The target was the protein with UniProt accession Q0ATU2, a small chain rich in lysine and arginine. Its binding site spanned a helical face bearing both basic and acidic side chains, together with a neighbouring strand and loops.

Target sequence: MLDKKARIRTSREYRNVFEKGKRLSGRFLIIYYVENALDNNRFGFITNKKIGMAVIRNRIKRQLRAIVREYQGQVKNKHDIVLVARAGIGKSSFEGMEKDYIAIMKKAGLFARNANKID

The binder was an antibody Fv, starting from: VH: EVQLVESGGGLVQPGGSLRLSCAASGFTVSDNYMNWVRQAPGKGLEWVSVIYRRGSTEYASWAKGRFTISRDNSKNTLYLQMNSLRAEDTAVYYCAREGGEWEYYFDYWGQGTLVTVSS VL: AYDMTQSPSTLSASVGDRVTITCQASQSIDSWLAWYQQKPGKAPKLLIHDASSLESGVPSRFKGSGSGTEFTLTISSLQPDDFATYYCQQWDDYSGEAYTFGGGTKVEIK

Co-folded model of the target and the binder:
């Protein structure tokens, strides 16, 4: 289940990803990612006040969680991954966010295995 | 073989309307991110609009409210409805397919259709 | 206005010359940059994507390099077929546009 087990929950866990992880910027998102010692992935989501009011930030968090949940089966295991929303994300469509997520995850080498074996 | 063929360009008076078409073959329009890009005579390239796989759209700020990107999946055809045309809209209009899976470049372009806005 | 600065705007060169074209982004775009070639009356043709990845069928004399904010297109030995206008292109989140192009570099016969 992606819900509880697959979430980065503590400030220490977030700090570990920011301090020890790699960083990649896309159009709407920045990802930070690092290998973990678990058998599964964990995801964190950051929306800051520059994006907009709390209603807008909460909508974006929900949309990003839905995107991550849809593609989680394609993500290489044993990674902690933090998605940081850039200020311009409020102007994006859902499909624009989805495209950006897929693009940066592929560029980071975080997508599996079987789907891109030929490339 | 991928092909994109634009049509519907011509001479139109300021304030008029025009609908451009882009007939696609060799691939399915609704499986791809499709774009319009324009080029005024002797000038550079300028992005106009994108339609995503599930029908979400984005527009250049100057086109929003005047131009509408759409498609007809049964005809495998992309459209650009242009309203309230101005002299500065005079350009060759290209349709373009985004290349690669979830990348930010255009791998195939049509040959373009000329729109001239003049009294 | 574009966030990409492309230079020079025009370049005169001879067959066999090494030419270099530069694009500069106003903020880091990692390697999310493409190069296109356009001949008069024709559509643009993709040369390079992802800053340095050569598109299939493009001659190896074309080389893209750079990351972050500064990118170059180099033609190691200019051929007659290379006299054209070249454009760089990125995604864009600064102005609210999805994509922006450099202003173009016209490569002309000296």
């Amino acid at each position: 289940m992606l819900d509880k087990k697959a979430r980065i929950r503590t400030s220490r866990e977030y700090r570990n990803v920011f301090e020890k992880g790699k960083r990649l910027s896309g159009r709407f998102l920045i990802i930070y990612y690092v290998e973990n010692a678990l058998d599964n992935n964990r995801f964190g989501f950051i929306t800051n006040k520059k994006i907009g009011m709390a209603v807008i930030r909460n909508r974006i968090k929900r949309q990003l969680r839905a995107i991550v949940r849809e593609y989680q089966g394609q993500v290489k295991n044993k990674h902690d991954i933090v998605l940081v929303a850039r200020a311009g994300i409020g102007k994006s469509s859902f499909e624009g966010m989805e495209k950006d997520y897929i693009a940066i995850m592929k560029k980071a080498g975080l997508f599996a295995r079987n789907a891109n074996k030929i490339d | 073989e991928v092909q994109l063929v634009e049509s519907g360009g011509g001479l139109v008076q300021p304030g008029g309307s025009l609908r451009l078409s882009c007939a696609a073959s060799g691939f399915t329009v609704s499986d791809n991110y499709m774009n319009w890009v324009r080029q005024a005579p002797g000038k550079g390239l300028e992005w106009v609009s994108v339609i995503y796989r599930r029908g979400s759209t984005e527009y250049a700020s100057w086109a929003k409210g005047r131009f509408t990107i759409s498609r007809d999946n049964s005809k495998n055809t992309l459209y650009l409805q242009m309203n309230s045309l101005r002299a500065e809209d005079t350009a060759v209009y290209y349709c373009a397919r985004e290349g690669g899976e979830w990348e930010y470049y255009f791998d195939y372009w049509g040959q373009g259709t000329l729109v001239t806005v003049s009294s | 206005a574009y966030d990409m600065t492309q230079s020079p705007s025009t370049l005169s060169a001879s067959v066999g010359d090494r030419v270099t074209i530069t694009c500069q982004a106003s903020q880091s775009i990692d390697s999310w940059l493409a190069w296109y070639q356009q001949k008069p009356g024709k559509a643009p043709k993709l040369l390079i994507h992802d800053a340095s990845s050569l598109e299939s069928g493009v001659p190896s004399r074309f080389k893209g390099s750079g990351s972050g904010t500064e990118f170059t297109l180099t033609i190691s030995s200019l051929q007659p077929d290379d006299f054209a206008t070249y454009y760089c292109q990125q995604w864009d989140d600064y102005s609210g546009e999805a994509y922006t192009f450099g202003g173009g570099t016209k490569v002309e016969i000296k």

Binder residues are marked HC (heavy chain) or LC (light chain) and numbered sequentially along each chain; unmarked residues belong to the target. All structures and binding changes described here were predicted by a computational model, not observed in experiments.

At the start, HC Y33, HC Y52, HC E98, HC Y104 and LC Y99 were among the residues surrounding K99. CDR-H2 held E95, CDR-L1 and CDR-L2 met K107, and CDR-L3 lay against G26, R27 and R86. Each step was compared with the parent sequence, meaning the best design up to that point.

## Step 1: HC R53Y and LC S31W

HC R53 only grazed E95, while LC S31 hydrogen-bonded to K107. Against the parent sequence, the two substitutions were predicted to be far worse.

The tyrosine still just brushed E95, and the tryptophan rested against L24 and K107 without the hydrogen bond. Trading a small polar partner of lysine for a bulky ring may have been costly, despite a new salt bridge from HC E103 to K107, but neither substitution was tested alone. Both were discarded.

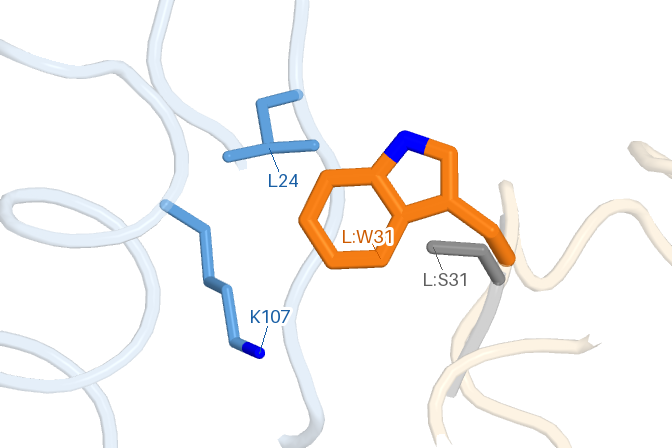
LC S31W is shown with the old side chain in gray, the new one in orange, and target residues L24 and K107 in blue. Each close-up shows one of several predicted models, with close polar atoms joined by dashes; the text counts only contacts that most of the models share.

## Step 2: HC V50I/S61D and LC S95P

HC V50 in CDR-H2, HC S61 in the framework and LC S95 in CDR-L3 all lacked steady target contacts. This variant was modelled as probably a weaker binder than the parent sequence.

HC D61 formed a salt bridge with K91, LC P95 lightly touched G88 and K91, and HC I50 found no partner. These contacts did not explain a loss, though proline might have constrained its loop unfavorably. The parent sequence stayed.

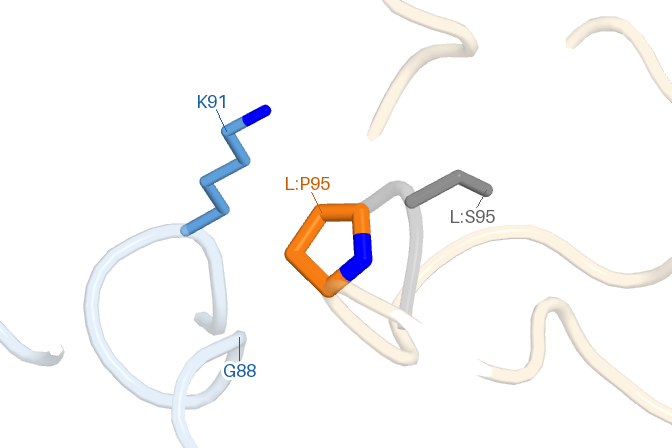
LC S95P is shown near G88 and K91, with the old binder laid onto the new pose.

## Step 3: HC V50I/S61D/Y105G

The same HC pair was combined with removal of the HC Y105 ring in CDR-H3, which had no lasting target contact either. For predicted binding, the combination was neutral.

The pose shifted, and HC I50 grazed K99. LC D92 and LC Y94 engaged R86, while CDR-H3 lost contacts with R27, K99 and I102. Gains and losses may have cancelled, and the variant was not kept.

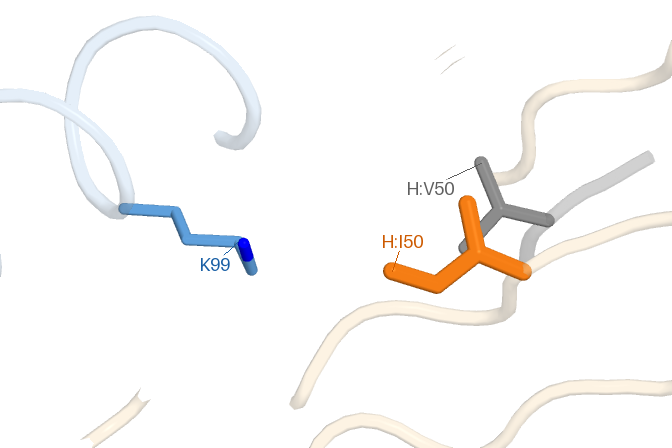
HC V50I is shown beside K99.

## Step 4: HC V50I/S61D/G100T

This time the pair came with a substitution at HC G100, another CDR-H3 residue without a steady partner. Relative to the parent sequence, the computed result was better.

HC T100 made a backbone hydrogen bond to K106. HC E103 gave up its backbone bond to K99, gained a salt bridge with K106 and joined HC Y104 against A103, while HC W102 left I102. A resettled loop may have helped, although no single substitution could be credited. All three were carried forward.

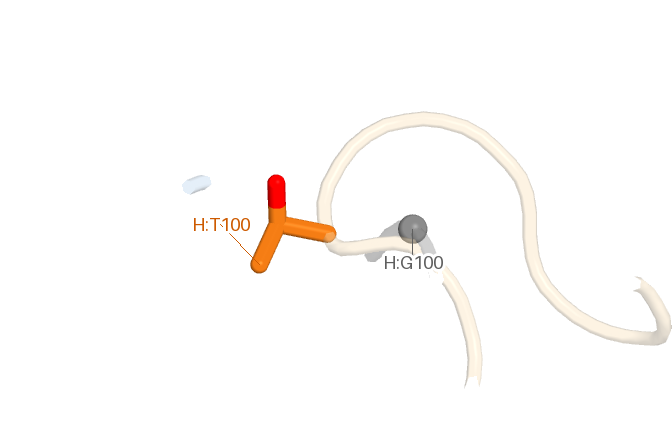
HC G100T is shown, with no target residue close enough to draw.

## Step 5: HC T100G/E103N

HC T100 bonded to K106 through the backbone, and HC E103 paired with that lysine while lying against K99 and A103. The variant was predicted to bind about as well as the parent sequence.

Both bonds to K106 disappeared, and HC G100 merely brushed D119. However, HC N103 kept the packing and hydrogen-bonded to the K99 backbone, HC W102 met K106, and HC R54 paired with E70. These contacts perhaps compensated. The parent sequence was retained.

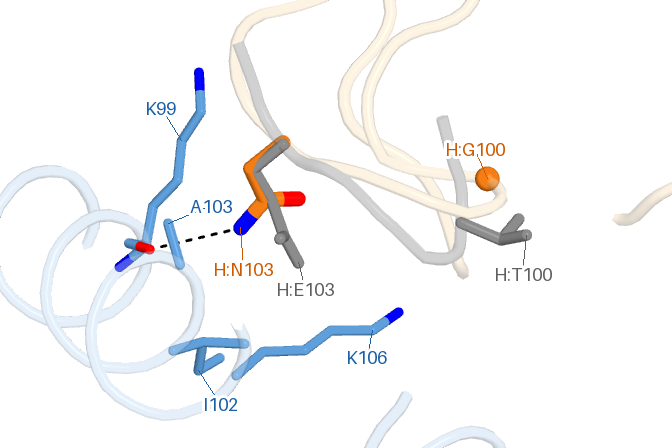
HC T100G/E103N is shown with K99, I102, A103 and K106.

## Step 6: HC T100G and LC S95T

HC T100, with its backbone bond to K106, was reverted alongside a conservative substitution at LC S95, which had no stable contact. The expected effect on binding was neutral.

Neither new residue held the target, while HC R54 again formed a salt bridge with E70. The bond to K106 therefore seemed dispensable or replaceable. Neither substitution was adopted.

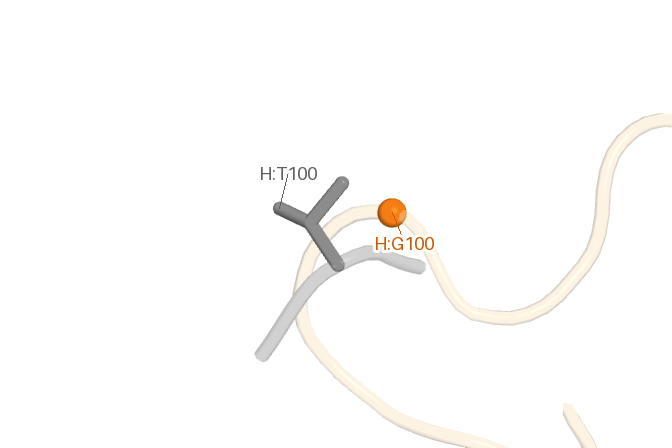
HC T100G is shown without target residues, as none lay near enough.

## Step 7: HC T100G and LC Q90S

The same reversion of the K106 partner accompanied a substitution at LC Q90, a CDR-L3 residue with no steady hold on the target. Compared with the parent sequence, the prediction was equivalent.

LC S90 stayed out of contact, HC G100 grazed N116, and HC R53 reached N116 and I118; the E70 salt bridge recurred. The parent sequence stood, but three neutral variants lacking HC T100 suggested that threonine alone did not account for step 4.

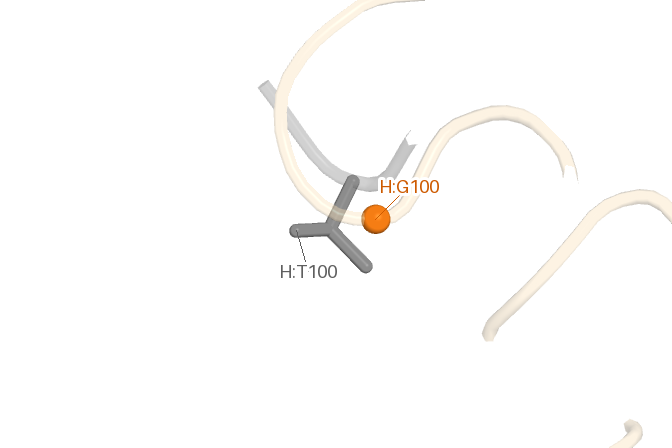
HC T100G is shown in this variant, with no target residue in drawing range.

## Step 8: HC W102D/E103W

By now HC W102 had no steady contact, whereas HC E103 lay against K99 and A103 and paired with K106. With the aromatic and acidic positions exchanged, the variant was predicted to be a stronger binder.

HC W103 packed against K99 and I102, and HC D102 remained free. HC E101 took over K106 through a salt bridge and a backbone hydrogen bond as HC T100 let go, and LC W91 reached R86. The exchange plausibly put a ring where it could cover isoleucine and the hydrocarbon stem of lysine, without leaving K106 unpaired. Both substitutions entered the parent sequence.

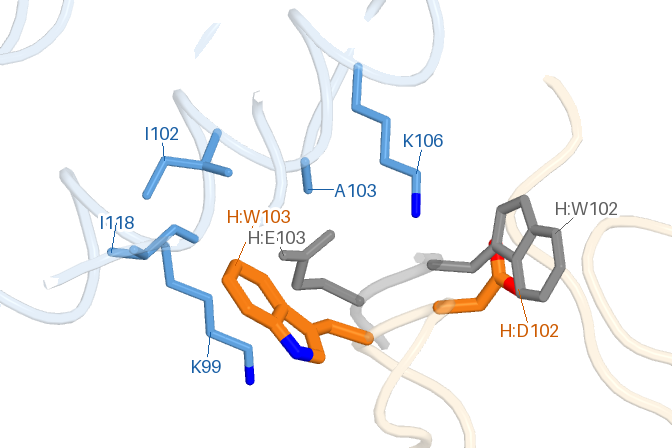
HC W102D/E103W is shown with K99, I102, A103, K106 and I118.

## Step 9: HC E101S and LC D93E

HC E101 held K106, and LC D93 now rested against G88. For modelled binding, replacing both was neutral.

HC S101 scarcely reached K106. The longer LC E93 formed a salt bridge with R86 and hydrogen bonds to the backbone of A87 and G88, and LC Y2 also bonded to R86. A gain at one patch may have offset a loss at the other. The parent sequence was unchanged.

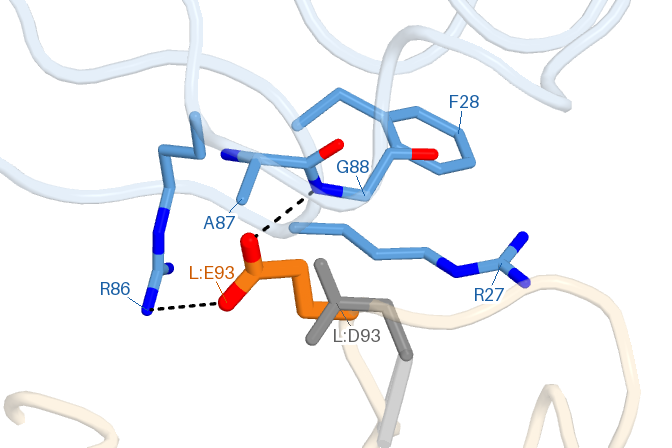
LC D93E is shown with R27, F28, R86, A87 and G88.

## Step 10: HC T100S/E101S and LC D93E

The same substitutions of the K106 and G88 partners were joined by one at HC T100, which no longer had a steady contact. Against the parent sequence, the computed result was about the same.

LC E93 rebuilt its network around R86, the bonds to K106 were again lost, and HC S100 engaged nothing. The threonine methyl group apparently mattered little. This variant was also set aside.

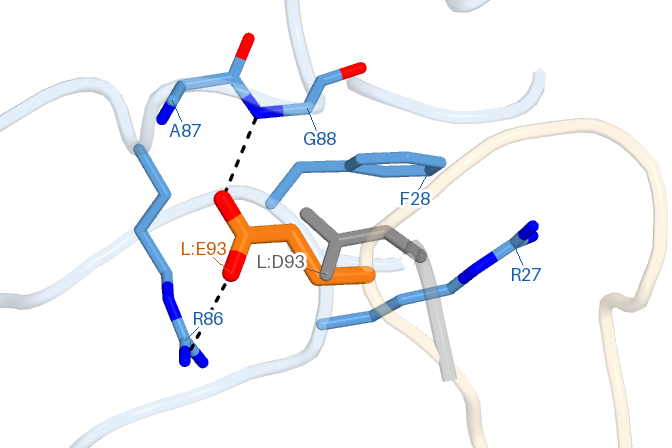
LC D93E is shown in this variant among R27, F28, R86, A87 and G88.

## Step 11: HC D102E and LC D93E/Y94F

HC D102 had no regular partner, LC D93 lay against G88, and LC Y94 only skimmed R86. The variant was predicted to be a slightly stronger binder than the parent sequence.

LC E93 and LC Y2 bonded as in step 9, LC F94 settled against A87 and G88, and HC E102 stayed free. Phenylalanine, lacking tyrosine's hydroxyl, may have suited that small nonpolar patch, though its contribution was not isolated. All three substitutions were carried forward.

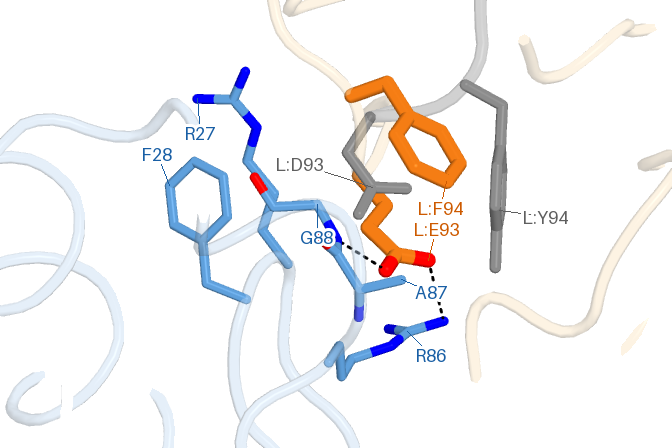
LC D93E/Y94F is shown with R27, F28, R86, A87 and G88.

## Step 12: HC T100S/E101S

HC T100 lacked a steady contact, while HC E101 still made its salt bridge and backbone bond with K106. For predicted binding, the two serines were neutral.

HC S101 released K106, HC S100 brushed D119, and LC W32 gained packing against I104. The K106 salt bridge thus seemed to be worth little, as is common for ion pairs exposed to water, which weakened the trade-off explanation for step 9. The parent sequence was kept.

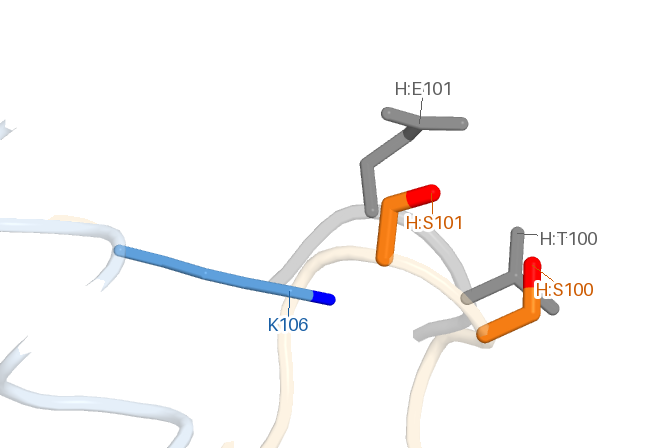
HC T100S/E101S is shown near K106.

## Step 13: HC E101L/Y104F and LC Y99D

HC E101 paired with K106, and LC Y99 hydrogen-bonded to K99. HC Y104 hydrogen-bonded to D100 while lying against R27, K99 and A103. Relative to the parent sequence, the prediction was far worse.

HC F104 kept the packing but could not bond to D100, LC D99 lost hold of K99, and HC L101 only grazed K106 and D119. The salt bridge from HC E58 to R27 and some CDR-L3 packing on R86 also vanished. Because serine had been tolerated at HC 101, the lost tyrosine bonds were likelier causes than the lost K106 pairing, although leucine could have carried its own cost. The variant was dropped.

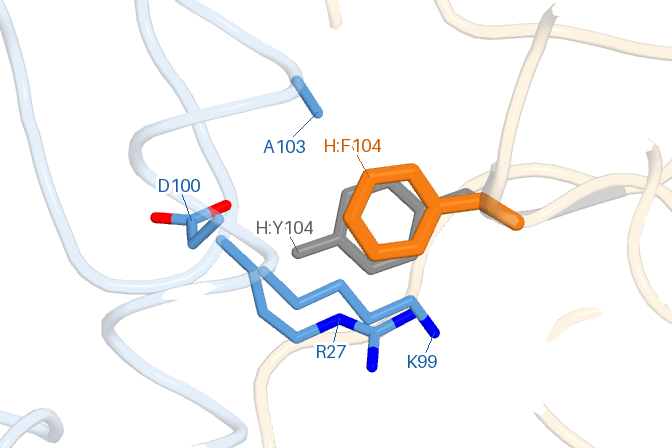
HC Y104F is shown with R27, K99, D100 and A103.

## Step 14: HC Y52H and LC E93F/S95E

HC Y52 covered E95, G96 and K99, LC E93 bonded to R86, A87 and G88, and LC S95 lightly touched R27 and K91. This variant was modelled as a weaker binder than the parent sequence.

HC H52 retained only E95. LC F93 lay against R27, F28, R86 and G88 without the polar bonds, and LC F94 lost its packing. LC E95 paired with K91, but the positive HC K64 also came near that lysine. One new salt bridge probably could not repay these costs, and the substitutions were not kept.

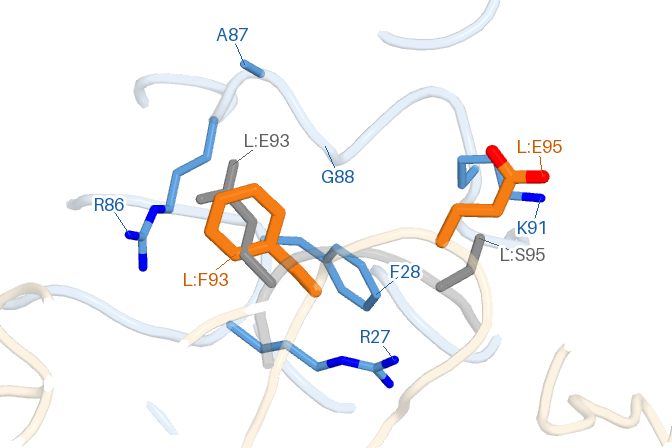
LC E93F/S95E is shown with R27, F28, R86, A87, G88 and K91.

## The resulting design

The best design came from step 11 and carried HC V50I/S61D/G100T/W102E/E103W and LC D93E/Y94F. It was predicted to bind far better than the starting antibody, with a confidently modelled interface.

Final sequence: VH: EVQLVESGGGLVQPGGSLRLSCAASGFTVSDNYMNWVRQAPGKGLEWVSIIYRRGSTEYADWAKGRFTISRDNSKNTLYLQMNSLRAEDTAVYYCAREGTEEWYYFDYWGQGTLVTVSS VL: AYDMTQSPSTLSASVGDRVTITCQASQSIDSWLAWYQQKPGKAPKLLIHDASSLESGVPSRFKGSGSGTEFTLTISSLQPDDFATYYCQQWDEFSGEAYTFGGGTKVEIK

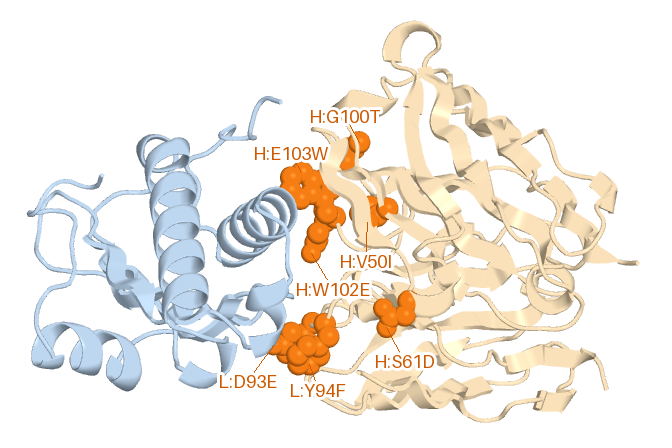
The whole complex is shown with the target in pale blue, the binder in pale orange and the side chains that differ from the start as orange spheres.

The predictions favored aromatic packing around K99, supported by polar partners: HC Y33, HC Y52, HC W103 and HC Y104 supplied the rings, HC E98 the countercharge and LC Y99 a hydrogen bond. Acids met the surrounding basic residues, with HC E58 at R27, LC D50 at K107 and LC E93 at R86, while HC R54 and HC S56 served the acidic patch of E95 and E98. LC W32, LC W91 and LC F94 extended the packing.

The favored combinations placed tryptophan at HC 103 beside an acid at HC 102 and, more modestly, glutamate at LC 93 beside phenylalanine at LC 94. HC 100 tolerated small residues, and HC 101 tolerated serine. Although the evidence came from grouped substitutions, the predictions argued against replacing the tyrosines at HC 52, HC 104 and LC 99, or putting bulky rings in place of the polar side chains at LC 31 and LC 93. An extra salt bridge was no guarantee of better predicted binding.